Student: The target is a stanniocalcin-like protein from Mytilus, possibly just one domain: MTPLRYNMQDVRSECTDWAHNGTCDFYDCFEQRFPCGSSGYALGYGGKYCRKFQQPQFRSLFNAAGQVFLDKMSKCEMDAVLPFYEQQSITCSAEYDMVFKHQEDCYIQSGYCDVVLE
The starting binder is a nanobody: QVQLVESGGGLVQPGGSLRLSCAASRSISGTLFVGWYRQAPGKERESVASHGLGDMIFYADSVKGRFTISRDNAKNTVYLQMNSLKPEDTAVYYCTTHRAGRREKSWGQGTQVTVSS

The predicted pose of the binder on its target:
């Protein structure tokens, strides 16, 4: 059972802008508002993979269309958890479950059909 | 289009283990996402585990620490190792894939797992 967390800071427009722009710093804002810790979604998952998708070593495995796909994936996942950031309380597992259930839709919305893998 | 065949299901006592296999009819190296779902009688199908891009692995909260998803591209097979099984794990388990260039995902026919004394 995952305990409730109440907000520790107000919603900041800078942080919502980061989510809309696909900027990984959104996850630091999320953690500051809802300190779920290293086992929570923002630090343990969302932020981790957002930053992995920005690493030059990882991006170089993809062509131009694939790199656009990576950016769209990051934004799609932030859009999925942004409503939790805007609430007054959350459970620290709910964001993970939402992204888990939504990730296939994000693959589709982000244009994986144009990605070349071999 | 890829055909998926699940196997490894069966009847097991609580606390036991099973390893599910999902054999693919074509190479899975072009697959961006593989996943396991389950459906118990009278319930909606739910996601159990997935292995996605960048080795992004998800587990449902109810199975974390007990189940492990893996894939063997050389054998075109996806696995679900299920340990410490509980009666609430009883369901038909399905594997699925999302291949690059395909809009719809592929599903197997399912394999029954029953956890009961």
């Amino acid at each position: 059972m995952t305990p409730l967390r109440y907000n520790m800071q107000d919603v900041r427009s800078e942080c919502t802008d980061w989510a809309h722009n696909g900027t990984c710093d959104f996850y630091d804002c999320f953690e500051q508002r809802f300190p779920c810790g290293s086992s929570g979604y923002a630090l343990g998952y969302g932020g981790k993979y957002c930053r992995k998708f920005q690493q030059p070593q990882f991006r170089s495995l993809f062509n131009a269309a694939g790199q656009v796909f990576l950016d769209k994936m990051s934004k799609c996942e932030m859009d999925a958890v942004l409503p939790f950031y805007e609430q007054q309380s959350i459970t620290c597992s709910a964001e993970y479950d939402m992204v888990f259930k939504h990730q296939e839709d994000c693959y589709i919305q982000s244009g994986y059909c144009d990605v070349v893998l071999e | 289009q890829v055909q998926l065949v699940e196997s490894g299901g069966g009847l097991v006592q609580p606390g036991g283990s099973l390893r599910l296999s999902c054999a693919a009819s074509r190479s899975i190296s072009g697959t961006l996402f593989v996943g396991w779902y389950r459906q118990a009688p009278g319930k909606e199908r739910e996601s159990v585990a997935s292995h996605g891009l960048g080795d992004m692995i998800f587990y449902a909260d109810s199975v974390k620490g007990r189940f492990t998803i893996s894939r063997d591209n050389a054998k075109n097979t996806v696995y679900l190792q299920m340990n410490s099984l509980k009666p609430e794990d009883t369901a038909v388990y399905y594997c699925t894939t999302h291949r690059a260039g395909r809009r719809e995902k592929s599903w197997g026919q399912g394999t029954q797992v029953t956890v009961s004394s």
With both numbered sequentially, rather than by an antibody scheme, where do they meet?

Tutor: On a mostly helical target surface rich in aromatic residues. The binder's CDR2 lies along target Y45, Y49, F53, Y96 and F100, while CDR1 and CDR3 reach target E104, Y107 and Y112. Every structure and binding outcome here is computed, not measured. Each variant is compared with the incumbent, the best design so far, and all mutations are in the binder.

Student: Does I57P make the nanobody a weaker binder?

Tutor: Yes, far weaker, the prediction says. I57 in CDR2 hydrogen-bonds through its backbone to target Y45, and the variant has no reliable placement on the target. Proline lacks an amide hydrogen and restricts the backbone, so it probably distorts this stretch.

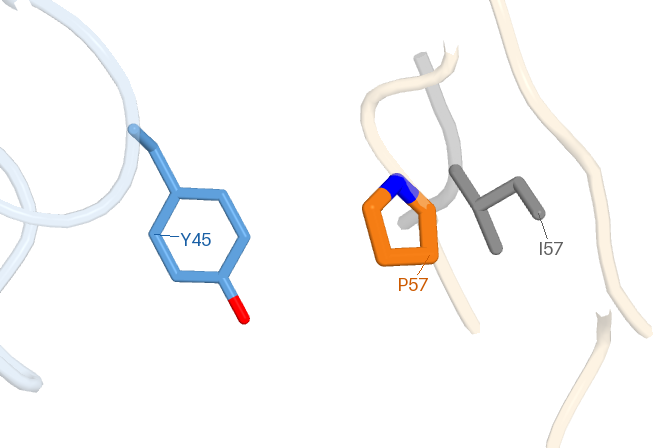
I57P beside target Y45, with the old side chain gray, the new one orange and target residues blue. Dashes in these pictures mark polar contacts in a single prediction; the discussion ignores those that don't recur across predictions.

Student: With M56W, is binding tightened or loosened?

Tutor: Greatly loosened, by the look of the model. M56 in CDR2 nestles against target Y45, Y49 and F53, and with tryptophan no convincing complex emerges. A flexible methionine can bend between rings where a rigid indole probably cannot.

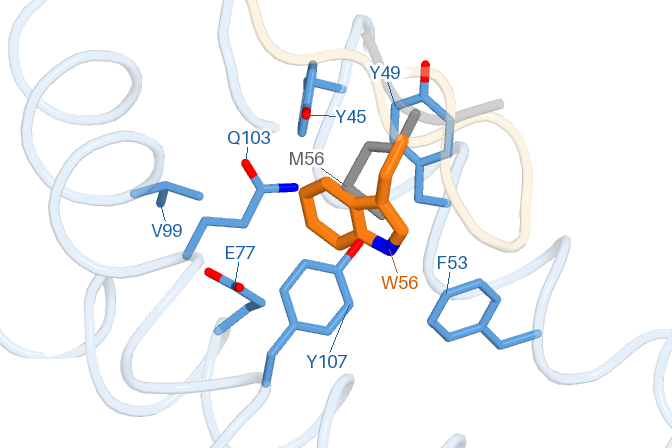
M56W among target Y45, Y49 and F53.

Student: Good or bad for binding: F58Y?

Tutor: Very bad, as predicted. The binder's F58, also in CDR2, sits against target Y45, Y96, V99, F100 and Q103. Tyrosine leaves the docking uncertain. It adds only a hydroxyl, which suggests a snug, largely nonpolar pocket.

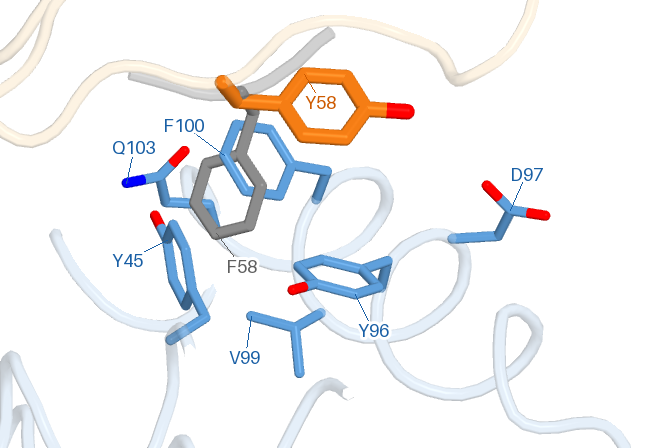
F58Y with target Y45, Y96, V99, F100 and Q103.

Student: Does G52A weaken binding?

Tutor: Yes, it is predicted to. G52 in CDR2 only grazes target Y107, yet alanine leaves no dependable pose. That contact explains little; perhaps the loop needs glycine's backbone freedom or lacks room for a methyl.

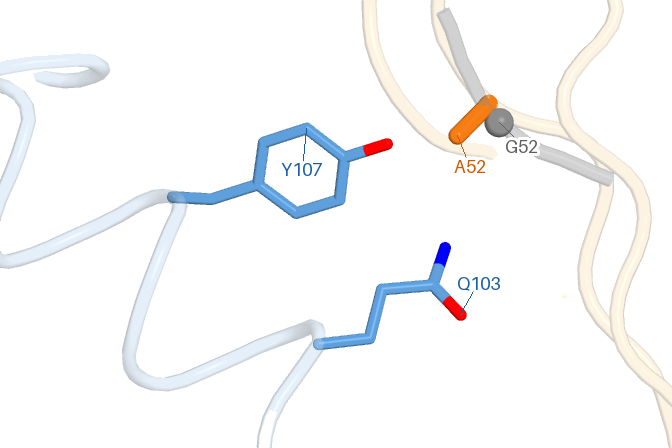
G52A near target Q103 and Y107.

Student: Does D55S tighten or loosen it?

Tutor: It loosens it, in the model. D55 in CDR2 makes a backbone hydrogen bond to target Y49, and the serine variant cannot be placed with confidence. Serine could make that same bond, so aspartate may be helping to shape the loop.

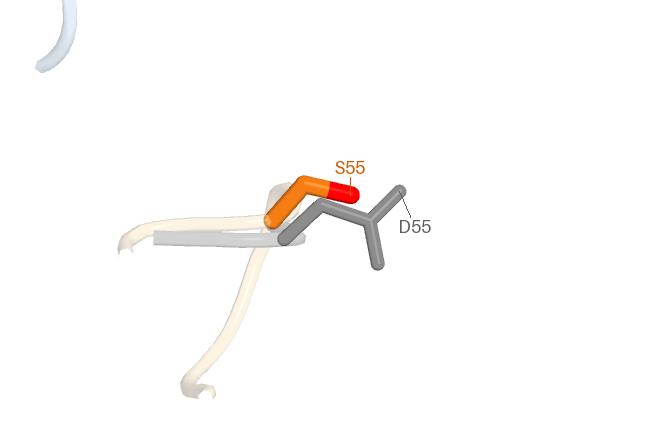
D55S, with no target residue close enough to draw.

Student: Is L53I+R103Y good or bad for binding?

Tutor: Bad, by prediction. L53 in CDR2 rests against target F53, F62, F69, L70 and Y107, with a backbone hydrogen bond to Y107. The binder's R103 in CDR3 just brushes target I108, Y112 and C113. The variant finds no settled pose. Isoleucine's branch near the backbone may fit poorly, but either mutation could be responsible.

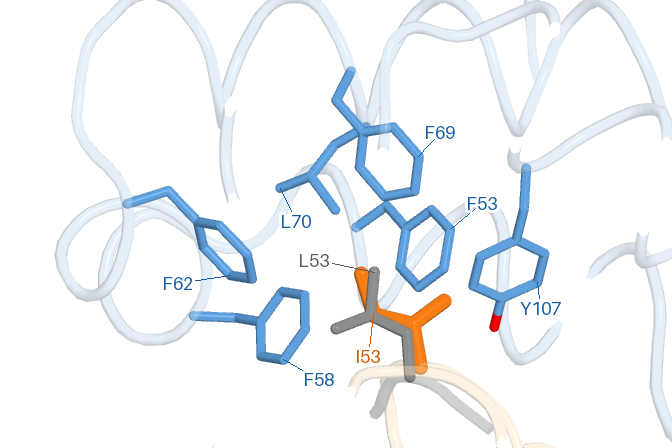
L53I among target F53, F58, F62, F69, L70 and Y107.

Student: Does S50Y+G54P make a weaker binder?

Tutor: Yes, weaker, as modelled. In CDR2, S50 hydrogen-bonds to target Q103, and the backbone of G54 to target K52. With both changed, the binding mode is unresolved. Tyrosine could crowd the interface and proline could strain the loop; the pair doesn't tell us which.

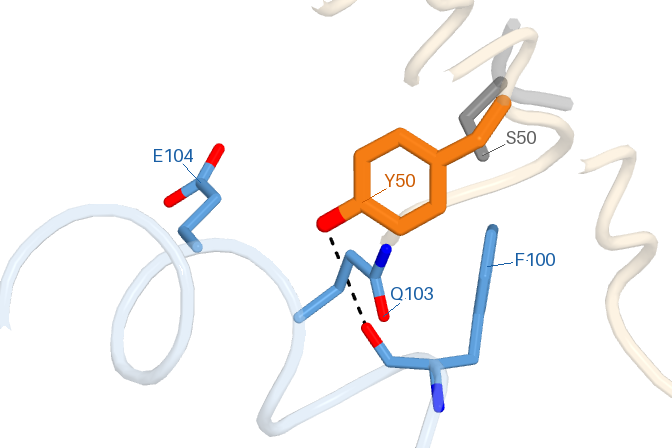
S50Y with target F100, Q103 and E104.

Student: With Y59H, is binding tightened or loosened?

Tutor: Greatly tightened, the prediction suggests, and this becomes the incumbent. Histidine keeps the backbone hydrogen bond from this CDR2 position to target Y96. The gains are in CDR3, where A100 now packs against target V115 and G101 forms a backbone-to-backbone hydrogen bond with it. The smaller ring may let the binder seat differently, though the local contacts don't explain it.

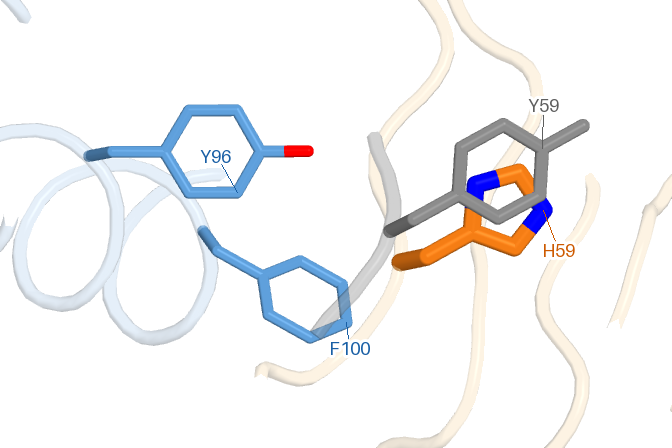
Y59H beside target Y96 and F100.

Student: Good or bad for binding: S50V?

Tutor: Very bad, computationally. Valine removes the hydroxyl suited to serine's hydrogen bond with target Q103, and no trustworthy pose remains. A branched, nonpolar group seems a poor neighbour for that amide.

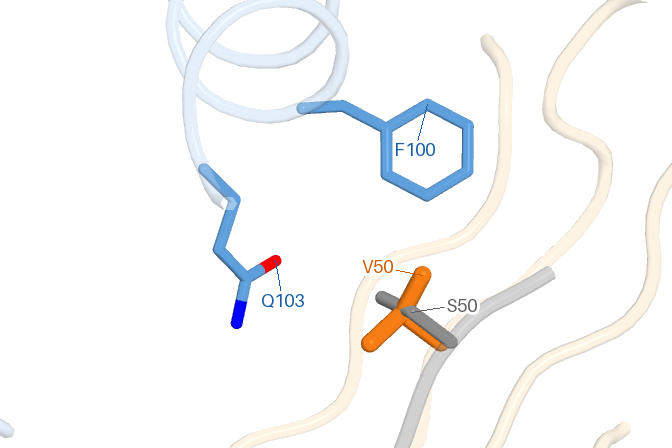
S50V near target F100 and Q103.

Student: Does S50D weaken binding?

Tutor: Yes, sharply, in the prediction. The serine's bond to target Q103 again gives way to uncertain docking. Aspartate can accept hydrogen bonds, but it is larger and its charge is costly to bury. The position appears to need something small, neutral and polar.

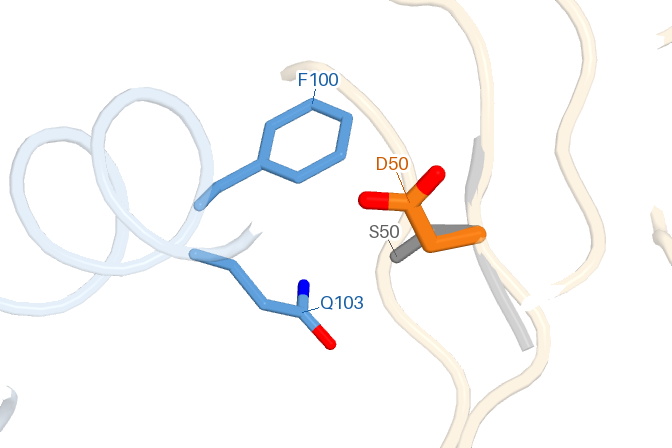
S50D laid onto the earlier design's pose, near target F100 and Q103.

Student: Is binding tighter or looser with M56Y?

Tutor: Much looser, as computed. The incumbent's M56 lies against target Y45 and Y49, while the tyrosine variant has no clear placement. As with tryptophan, the likely trouble is a rigid ring where a slender chain fits.

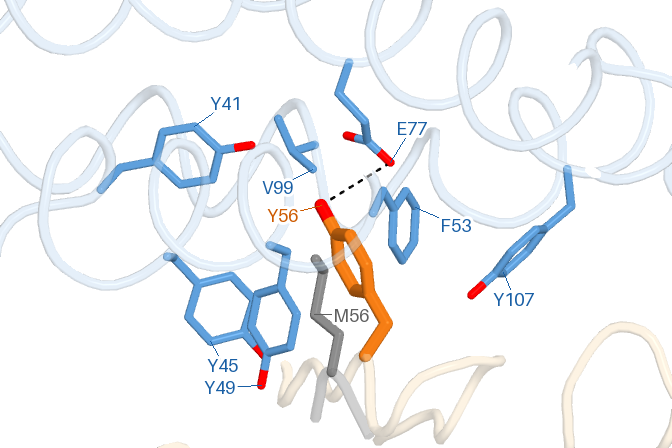
M56Y among target Y41, Y45, Y49 and F53.

Student: Good or bad for binding: R103Q?

Tutor: Predicted to be very bad. In the incumbent, R103 makes a backbone hydrogen bond to target Y112. Glutamine loses it and leans on target C113 instead. CDR3 may shift, but that small exchange hardly accounts for so large a drop.

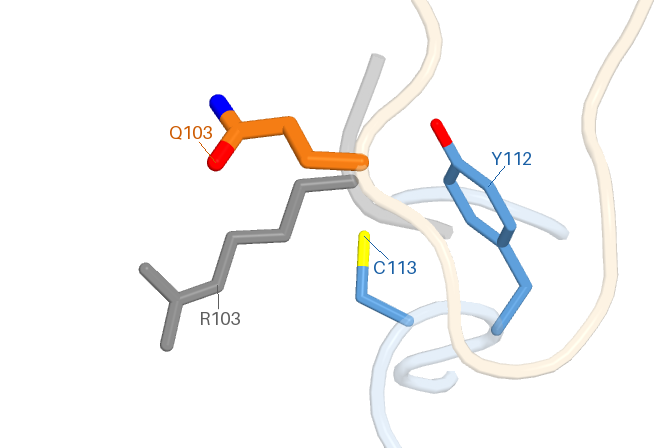
R103Q beside target Y112 and C113.

Student: Does F58M make a weaker binder?

Tutor: No, a stronger one by prediction, and it joins Y59H in the incumbent. Methionine keeps target Y45, Y96, F100 and Q103, gives up V99 and reaches Y41. Its flexible, nonpolar chain probably follows the pocket better than either ring. The gain comes despite lost backbone hydrogen bonds from binder L32 to target Y107 and binder I57 to target Y45.

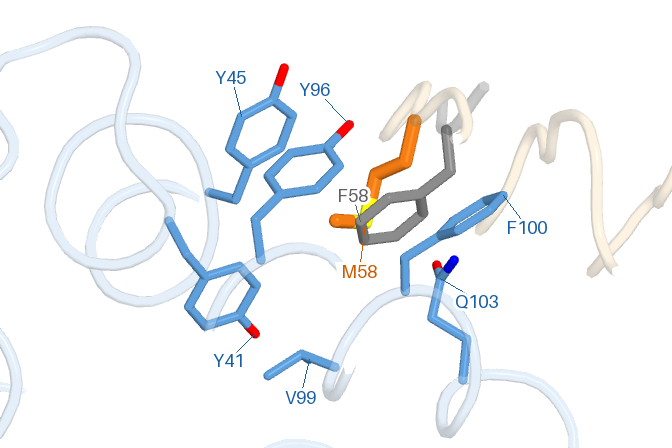
F58M with target Y41, Y45, Y96, V99, F100 and Q103.

Student: With V34A+H98L, is binding tightened or loosened?

Tutor: Tightened, judging by the model, so both enter the incumbent. Position 34 in CDR1 has no steady target contact before or after. H98 in CDR3 hydrogen-bonds to target E104 and Y112 and packs against them and I108; leucine instead packs against Y107 and Y112. The binder's D55 also regains its backbone bond to target Y49. Nonpolar packing on the tyrosines may outweigh the lost bonds, but neither mutation is tried alone, so the credit stays with the pair.

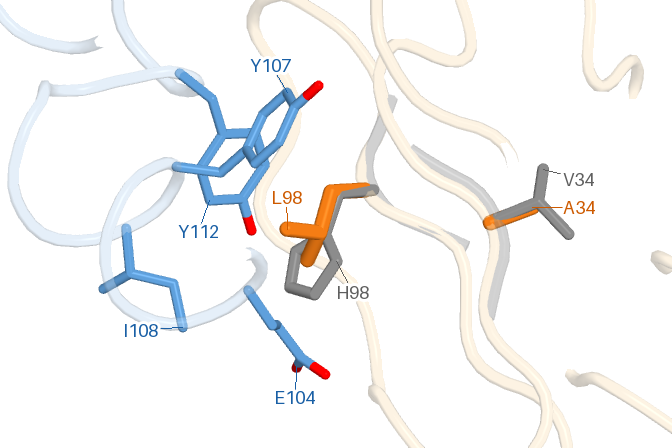
V34A+H98L, with target E104, Y107, I108 and Y112.

Student: Good or bad for binding: I57M?

Tutor: Neither, as predicted, and the incumbent stays. Both side chains only skim target Y45, although binder D55 loses its backbone bond to target Y49. Set beside I57P, this suggests that backbone shape matters more here than side-chain packing.

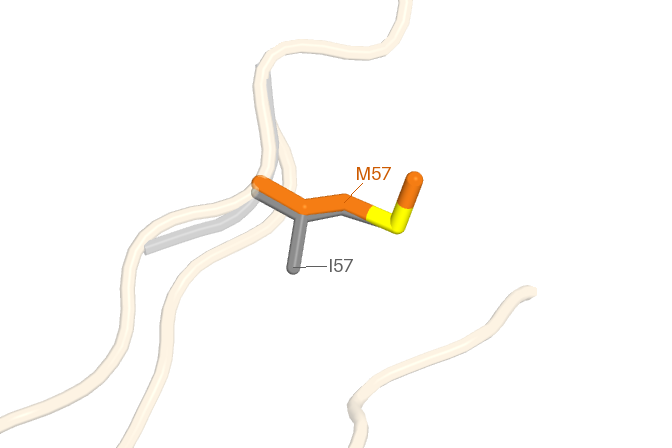
I57M, with no target residue near enough to draw.

Student: Does R103S weaken binding?

Tutor: No, predicted binding is about unchanged, and the incumbent stays. Arginine by now makes only glancing contact with target Y112 and C113, as does serine. So the charge seems dispensable in this design. R103Q belongs to an earlier incumbent, where this position still hydrogen-bonds to Y112, which may explain the difference.

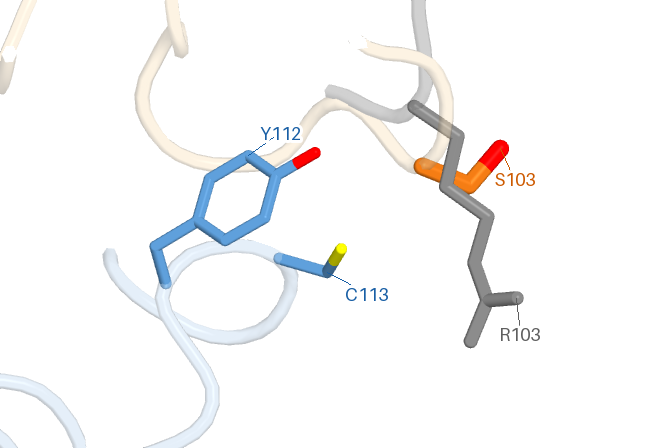
R103S beside target Y112 and C113.

Student: Which design is best overall?

Tutor: The one carrying V34A+F58M+Y59H+H98L, with a confidently modelled interface and far better predicted binding than the start: QVQLVESGGGLVQPGGSLRLSCAASRSISGTLFAGWYRQAPGKERESVASHGLGDMIMHADSVKGRFTISRDNAKNTVYLQMNSLKPEDTAVYYCTTLRAGRREKSWGQGTQVTVSS

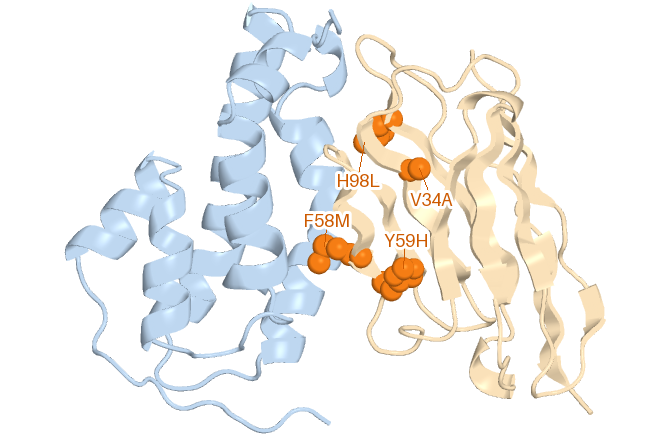
The final complex, with the target pale blue, the binder pale orange and side chains that differ from the start as orange spheres.

Student: So what does this target want from a binder?

Tutor: The predictions favor nonpolar, nonaromatic side chains against its aromatic clusters: methionine at binder 56 against target Y45 and Y49, and at binder 58 against Y41, Y45, Y96 and F100. The best design also has leucines at 32, 53 and 98 around target Y107, with L98 supported only alongside A34.

They favor serine at binder 50 for target Q103, histidine at 59, and keeping G52 and D55. Backbone hydrogen bonds run from CDR2 to target Y49, K52, Y96 and Y107, and from binder G101 to target Y112 and V115. Binder F33 and Y37 engage target E104, though neither is varied.

They disfavor large rings at binder 56, tyrosine at 58, valine or aspartate at 50, and proline at 57. Methionine at 57 and serine at 103 are tolerated without gain, while glutamine at 103 calls for caution.